# Tuning a minibinder against a PepSY-like domain

A leucine lies on a strand amid polar and charged neighbors, offering a greasy foothold on our target, a putative beta-lactamase-inhibitor-like PepSY-like domain-containing protein from an unclassified Alistipes.

Target: MKKTLFVLLCLLISLTAARGGDKITTTNPERLPVQARKFLSEHFSDTRISIIKIEPKGSATTYDVLMENGVAVAFNHKGMWTEMDAKVGSVPQSAIPADILQYARDRFPGCEVQAAKRDGKNTEIKLSNRTELMFNAKREPIDREKEPRDD

Starting 66-residue minibinder: GSSSSSKKKTFYVAEVKGQPLLVKESTLKELQKKADVKILNKIELHAGYDSKNFEFYSDEQIDKLL

This is the structural model for those sequences.
């Protein structure tokens, strides 16, 4: 590690600490983008928001929501979900895009979605049998599971 | 783990100086010794709960807020 990189790393730590002081926690749902509030009210109506963490970064601002049932939902600055993580439970089926859910149910009947994450290109879901499925921007499955294997 | 799916722990959303904090029960007890605390919510989560985006405040982080 070069000396310049060490100095930059120390500066990044200081900037992170300063931005850590800029992190906002709130219990007020009105601090969420309207699209995020609509999503939660539509698909997580059986639970309530416990706490929200906002990391302001202009157009890279993120909103992390912990629901009282333990599901965590992350949103981008436009209020579109980027991650859902139920850990021990399951993500509501209605929160998963219908074609992705149908594919998972056809291939793995009886499994539930435990986590989902997406960016502008791919969506990945994790099922209760530990299977991970990936879908492209058109919501078509990616053939990672067709790799040759001795099964 | 083996029986951990039925194991739950109590966590709190506690307000200190207008700031809501997600804390474990042990941290809440320490915080109450050092500051005025308003309990906003009490939630039951899996005992090993860990969201990559929700970390519990440590005693050191709490001291910085006070």
């Amino acid at each position: 590690m070069k000396k310049t990189l060490f100095v930059l790393l120390c500066l990044l730590i200081s900037l992170t600490a300063a931005r850590g002081g800029d992190k906002i926690t709130t219990t007020n749902p009105e601090r969420l983008p309207v699209q995020a509030r609509k999503f939660l009210s539509e698909h997580f109506s059986d639970t309530r928001i416990s706490i929200i963490k906002i990391e302001p970064k202009g157009s890279a601002t993120t909103y992390d929501v912990l629901m009282e049932n333990g599901v965590a939902v992350a949103f981008n600055h436009k209020g579109m979900w980027t991650e859902m993580d139920a850990k021990v439970g399951s993500v509501p089926q209605s929160a998963i895009p219908a074609d992705i859910l149908q594919y998972a149910r056809d291939r793995f009947p009886g499994c539930e979605v435990q986590a989902a994450k997406r960016d502008g290109k791919n969506t990945e879901i994790k099922l209760s049998n530990r299977t991970e499925l990936m879908f492209n921007a058109k919501r078509e499955p990616i053939d990672r599971e067709k790799e040759p294997r001795d099964d | 783990g083996s029986s951990s799916s039925s194991k739950k722990k109590t966590f709190y959303v506690a307000e200190v100086k207008g700031q809501p904090l997600l804390v474990k029960e042990s941290t809440l007890k320490e915080l109450q010794k050092k500051a005025d605390v308003k309990i906003l919510n009490k939630i039951e989560l899996h005992a090993g709960y860990d969201s990559k985006n929700f970390e519990f405040y440590s005693d050191e982080q709490i001291d910085k807020l006070l």

That leucine is L66, initially covered by the binder's L22, I43, Y49 and F54. Each round mutates the baseline, the best binder so far. All structures and outcomes here come from computation, not measurement.

## Round 1

Q: Hypothetically, would P to S at position 20 make binding worse or better?

A: Worse, by prediction. Strand residue P20 hydrogen-bonds through its backbone to target T25 and rests against T25, T26 and T27. With serine, no reliable pose emerges, perhaps because the rigid ring braces this edge.

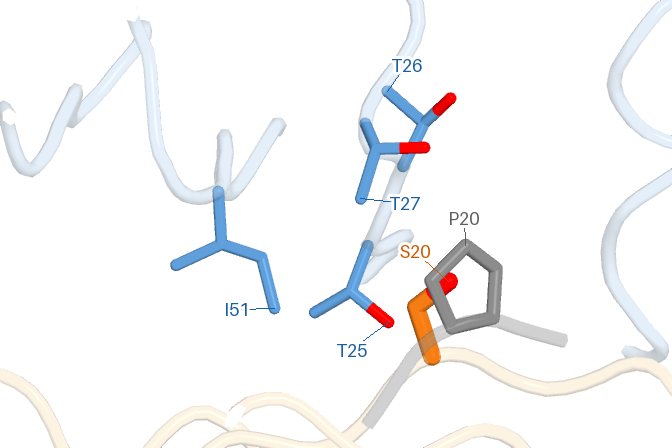
P to S at position 20 near T25, T26 and T27, with the old side chain gray, the new orange and target residues blue. In every panel, a dashed line is a polar contact in that particular model; the text follows the consensus of the predictions, so the two can differ.

## Round 2

Q: Does N to H at position 41 make the association less stable?

A: No, it is predicted to become more stable. On the third strand, N41 hydrogen-bonds to target E68. Histidine instead packs against target S50 and bonds to its side chain and backbone, a plausible benefit of a larger polar ring. H41 joins the baseline.

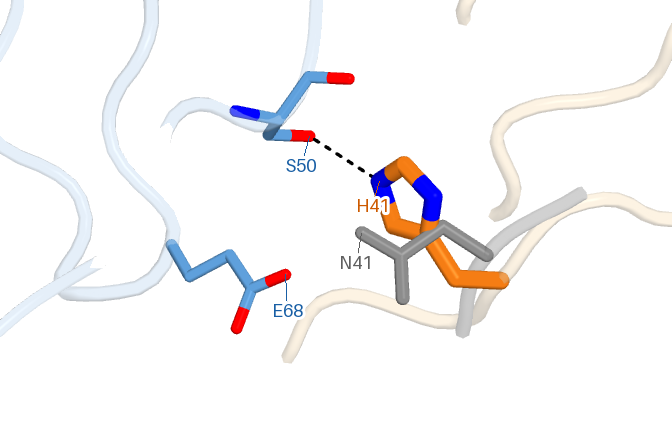
N to H at position 41, with target S50 and E68.

## Round 3

Q: Do L to H at position 22 and N to D at position 53 improve binding, or are they a liability?

A: They are a large predicted liability, leaving the pose uncertain. Strand residue L22 covers target L66, while loop residue N53 touches target D64 and makes a backbone hydrogen bond to target K53. Lost hydrophobic packing or acid-to-acid repulsion could be responsible.

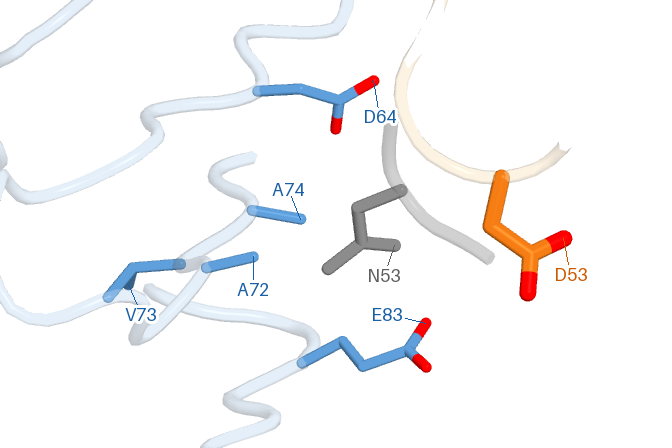
N to D at position 53, overlaid on the earlier pose near target D64 and A72.

## Round 4

Q: Would P to Q at position 20 with N to H at position 53 weaken or strengthen binding?

A: The model expects weaker binding. H53 keeps the asparagine's contacts. Q20 retains the backbone bond to target T25 but packs only on T27, again suggesting that proline fits best, though the pair prevents firm blame.

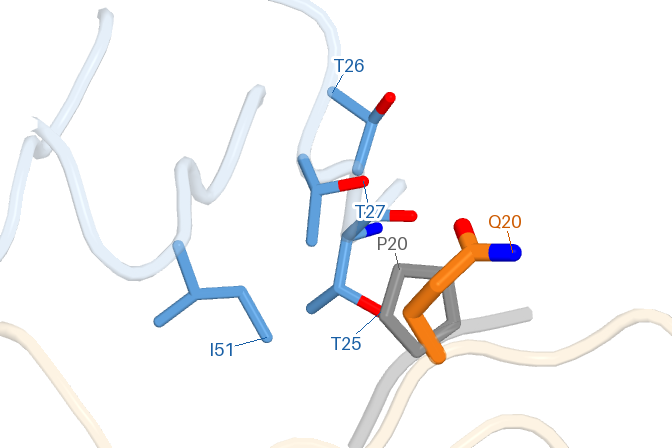
P to Q at position 20, with target T25, T26 and T27.

## Round 5

Q: Do I to H at position 43 and H to N at position 46 destabilize the complex?

A: No, computed stability rises. Strand residue H43 keeps isoleucine's packing on target L66 and E68 and adds a hydrogen bond to S50. Loop residue 46 trades packing on target V88 for packing and backbone bonding with K87. The pose shifts, and H41 releases target S50. Either new polar anchor may help, and both mutations are kept.

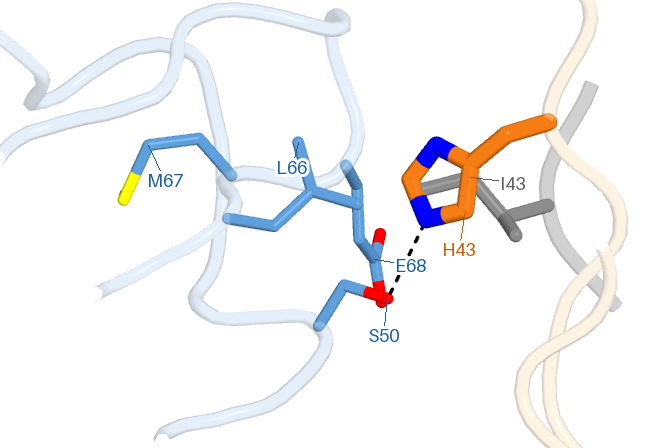
I to H at position 43, with target S50, L66 and E68.

## Round 6

Q: Are Q to G at position 19 and L to A at position 45 a help or a liability?

A: A predicted liability. Both shorten strand side chains. Glycine loses Q19's hydrogen bonds to target T25, and alanine only grazes target K87, where L45 packs. The binder shifts, and either loss could matter.

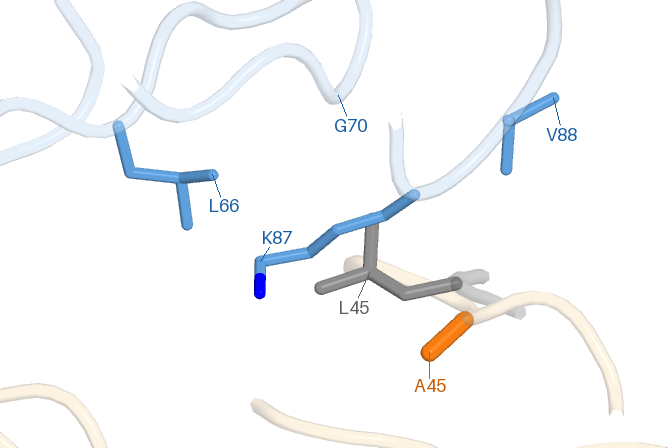
L to A at position 45, with target K87 and V88.

## Round 7

Q: Would E to S at position 44 with F to Y at position 54 make binding worse or better?

A: Far worse, by prediction. Strand residue E44 merely brushes target V88, and serine makes no lasting contact. In the loop, Y54 keeps target L66 and K87, loses A72 and bonds to the G70 backbone. The pose moves and binder N46 loses its backbone bonds to the target, which may explain the drop.

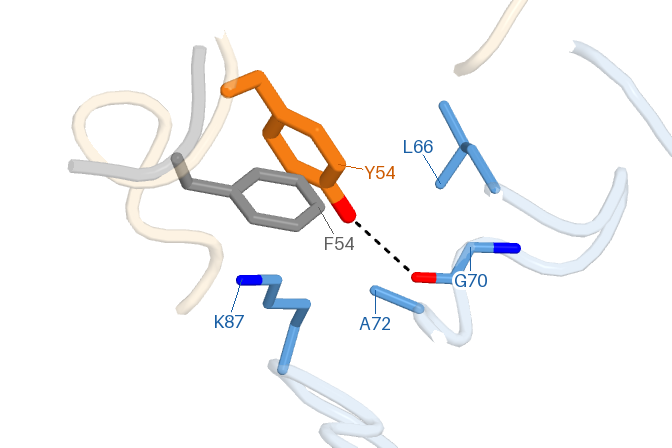
F to Y at position 54, with target L66, G70, A72 and K87.

## Round 8

Q: Do V to I at position 13 and Y to W at position 57 make the association less stable?

A: Yes, in the model. Strand residue 13 still packs on target I51, while loop residue 57 loses its faint touch on target K23 and T25. The extra bulk may drive the accompanying shift, which costs binder P20 its bond to T25 and L22 its packing on target L66.

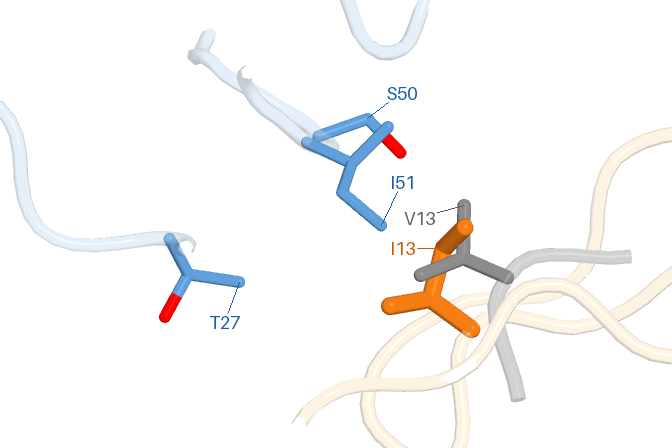
V to I at position 13, with target T27, S50 and I51.

## Round 9

Q: Do E to Q at position 44 and N to G at position 46 help or hurt?

A: They hurt predicted binding. Q44 has no persistent contact, and G46 gives up the bonds to target K87, just skimming V88 in a shifted pose. Glycine has the backbone atoms to bond, but may leave the loop too flexible.

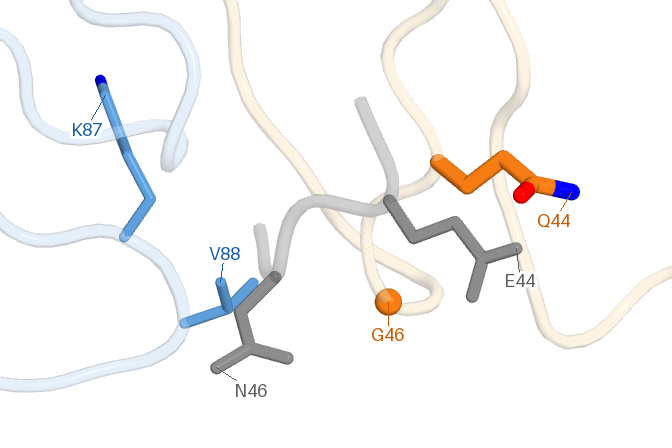
N to G at position 46 and E to Q at position 44, with target K87 and V88.

## Round 10

Q: Would H to N at position 41 with H to I at position 43 weaken or strengthen binding?

A: Expected binding is far weaker. Restoring these starting residues removes the hydrogen bond to target S50 and the packing on E68, though I43 still covers L66. Binder N46 also releases target K87, suggesting that the histidines help position the loop.

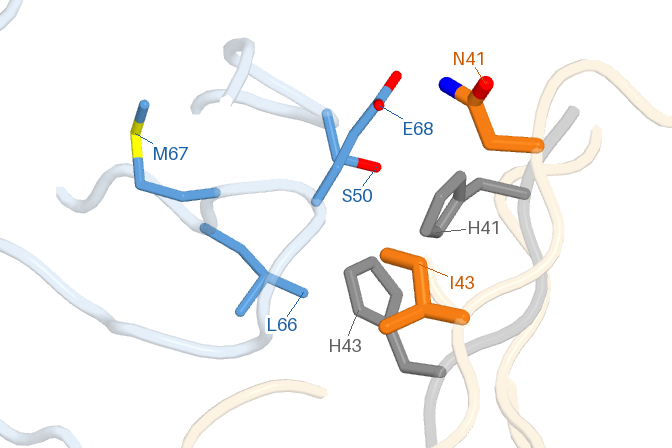
H to I at position 43 and H to N at position 41, with target S50, L66 and E68.

## Round 11

Q: Does G to N at position 48 destabilize the complex?

A: Yes, computed stability falls. G48 lies lightly against target D85 and K87, while asparagine finds no steady partner. The binder shifts, and its L22 and N46 lose their holds on target L66 and K87. The loop may need a bend that glycine makes easily.

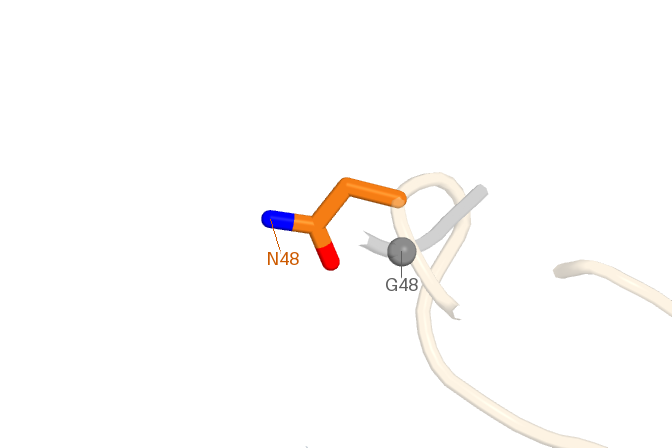
G to N at position 48, with the old binder overlaid on the new pose.

## Round 12

Q: Do L to R at position 21 and N to Y at position 46 improve binding, or are they a liability?

A: They are a predicted liability. Strand residue 21 is marginal either way, grazing target I51. Y46 packs on target K87 and V88 but loses the backbone bonds, and binder Q19 releases target T25. Bulk seems a poor substitute for those bonds.

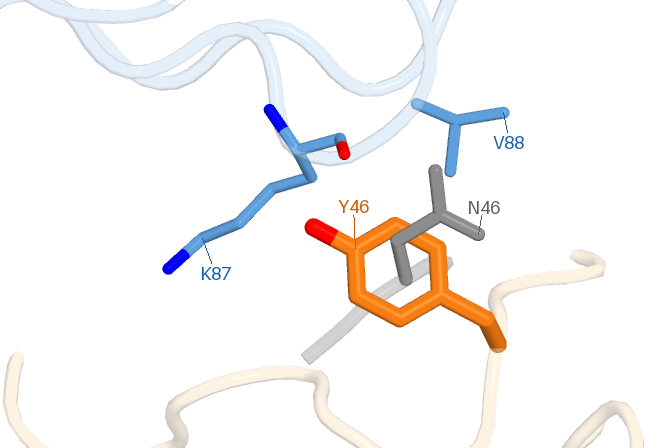
N to Y at position 46, with target K87 and V88.

## Round 13

Q: Would H to V at position 41 make binding worse or better?

A: Worse, the model says. Valine keeps the packing on target E68 and adds S50, so local contacts don't explain it. The cost may lie in the shifted pose, where binder L22 leaves target L66 and binder L45 and N46 lose contacts with target K87.

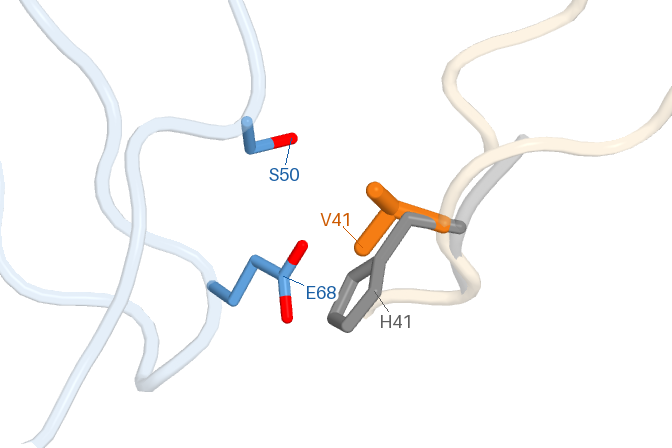
H to V at position 41, with target S50 and E68.

## Round 14

Q: Do P to Y at position 20 and F to E at position 56 make the association less stable?

A: Yes, predicted stability falls sharply, with no trustworthy pose. P20 normally sits on target T25 through T27, and loop residue F56 spreads over target I51, I52, K53 and D64. Losing proline may hurt, as may putting an acid on that partly greasy, partly acidic patch.

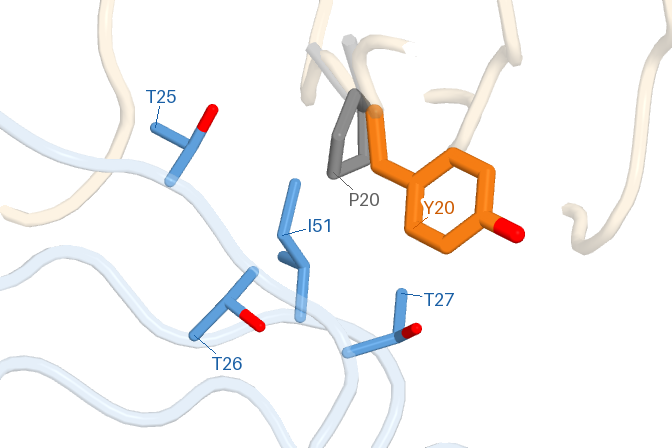
P to Y at position 20, overlaid on the earlier pose near target T25, T26 and T27.

## Round 15

Q: Are L to P at position 21 and F to V at position 54 a help or a liability?

A: A severe predicted liability, and the binder cannot be placed with confidence. L21 hardly meets the target, but proline could distort its strand. Valine is probably too small to replace F54 across target L66, A72 and K87.

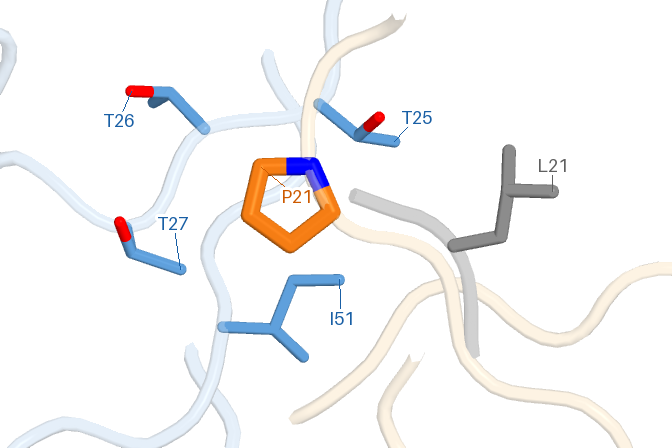
L to P at position 21, overlaid on the earlier pose near target T25 and I51.

## Round 16

Q: Would D to Y at position 50 with F to Y at position 54 weaken or strengthen binding?

A: Predicted binding strengthens. Loop residue D50 sits near the like charge of target E83. Tyrosine removes that mismatch, packs across target E83, D85, A115, A116, K117 and K126, and makes a backbone bond to D85. Y54 keeps phenylalanine's contacts, and binder S51 gains a backbone bond to target K87. Position 50 is the likelier contributor, though never tested alone. Both mutations are kept.

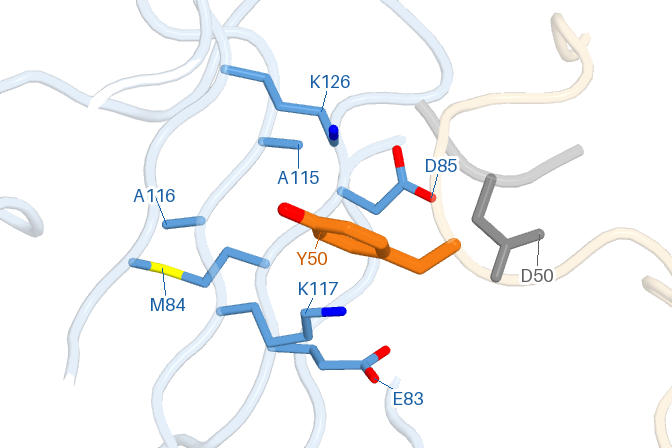
D to Y at position 50, with target E83, D85, A115, A116, K117 and K126.

## What this target wants

The best design overall carries H41, H43, N46, Y50 and Y54. It has a confidently modelled interface and far better predicted binding than the start.

Final binder: GSSSSSKKKTFYVAEVKGQPLLVKESTLKELQKKADVKILHKHELNAGYYSKNYEFYSDEQIDKLL

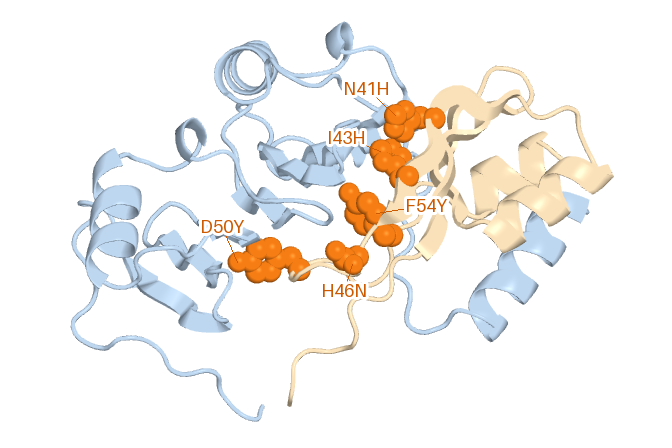
The final complex, with the target pale blue, the binder pale orange and the changed side chains as orange spheres.

The predictions favor hydrophobic cover over target I51 and L66, supplied by binder V13, L22, F56 and an aromatic at 54. They favor proline at 20 against the target's threonines, and histidines at 41 and 43 beside target S50 and E68. In the binder's loop, they favor N46 for backbone bonding to target K87, glycine at 48, and tyrosines at 49 and 50 reaching target D85 and K126, with L45 packing nearby.

They argue against acids near target D64 or E83, shrinking the packing residues, and proline at 21, although that evidence comes from paired mutations. Above all, they disfavor changes that pull the binder's loop off the backbone of target K87.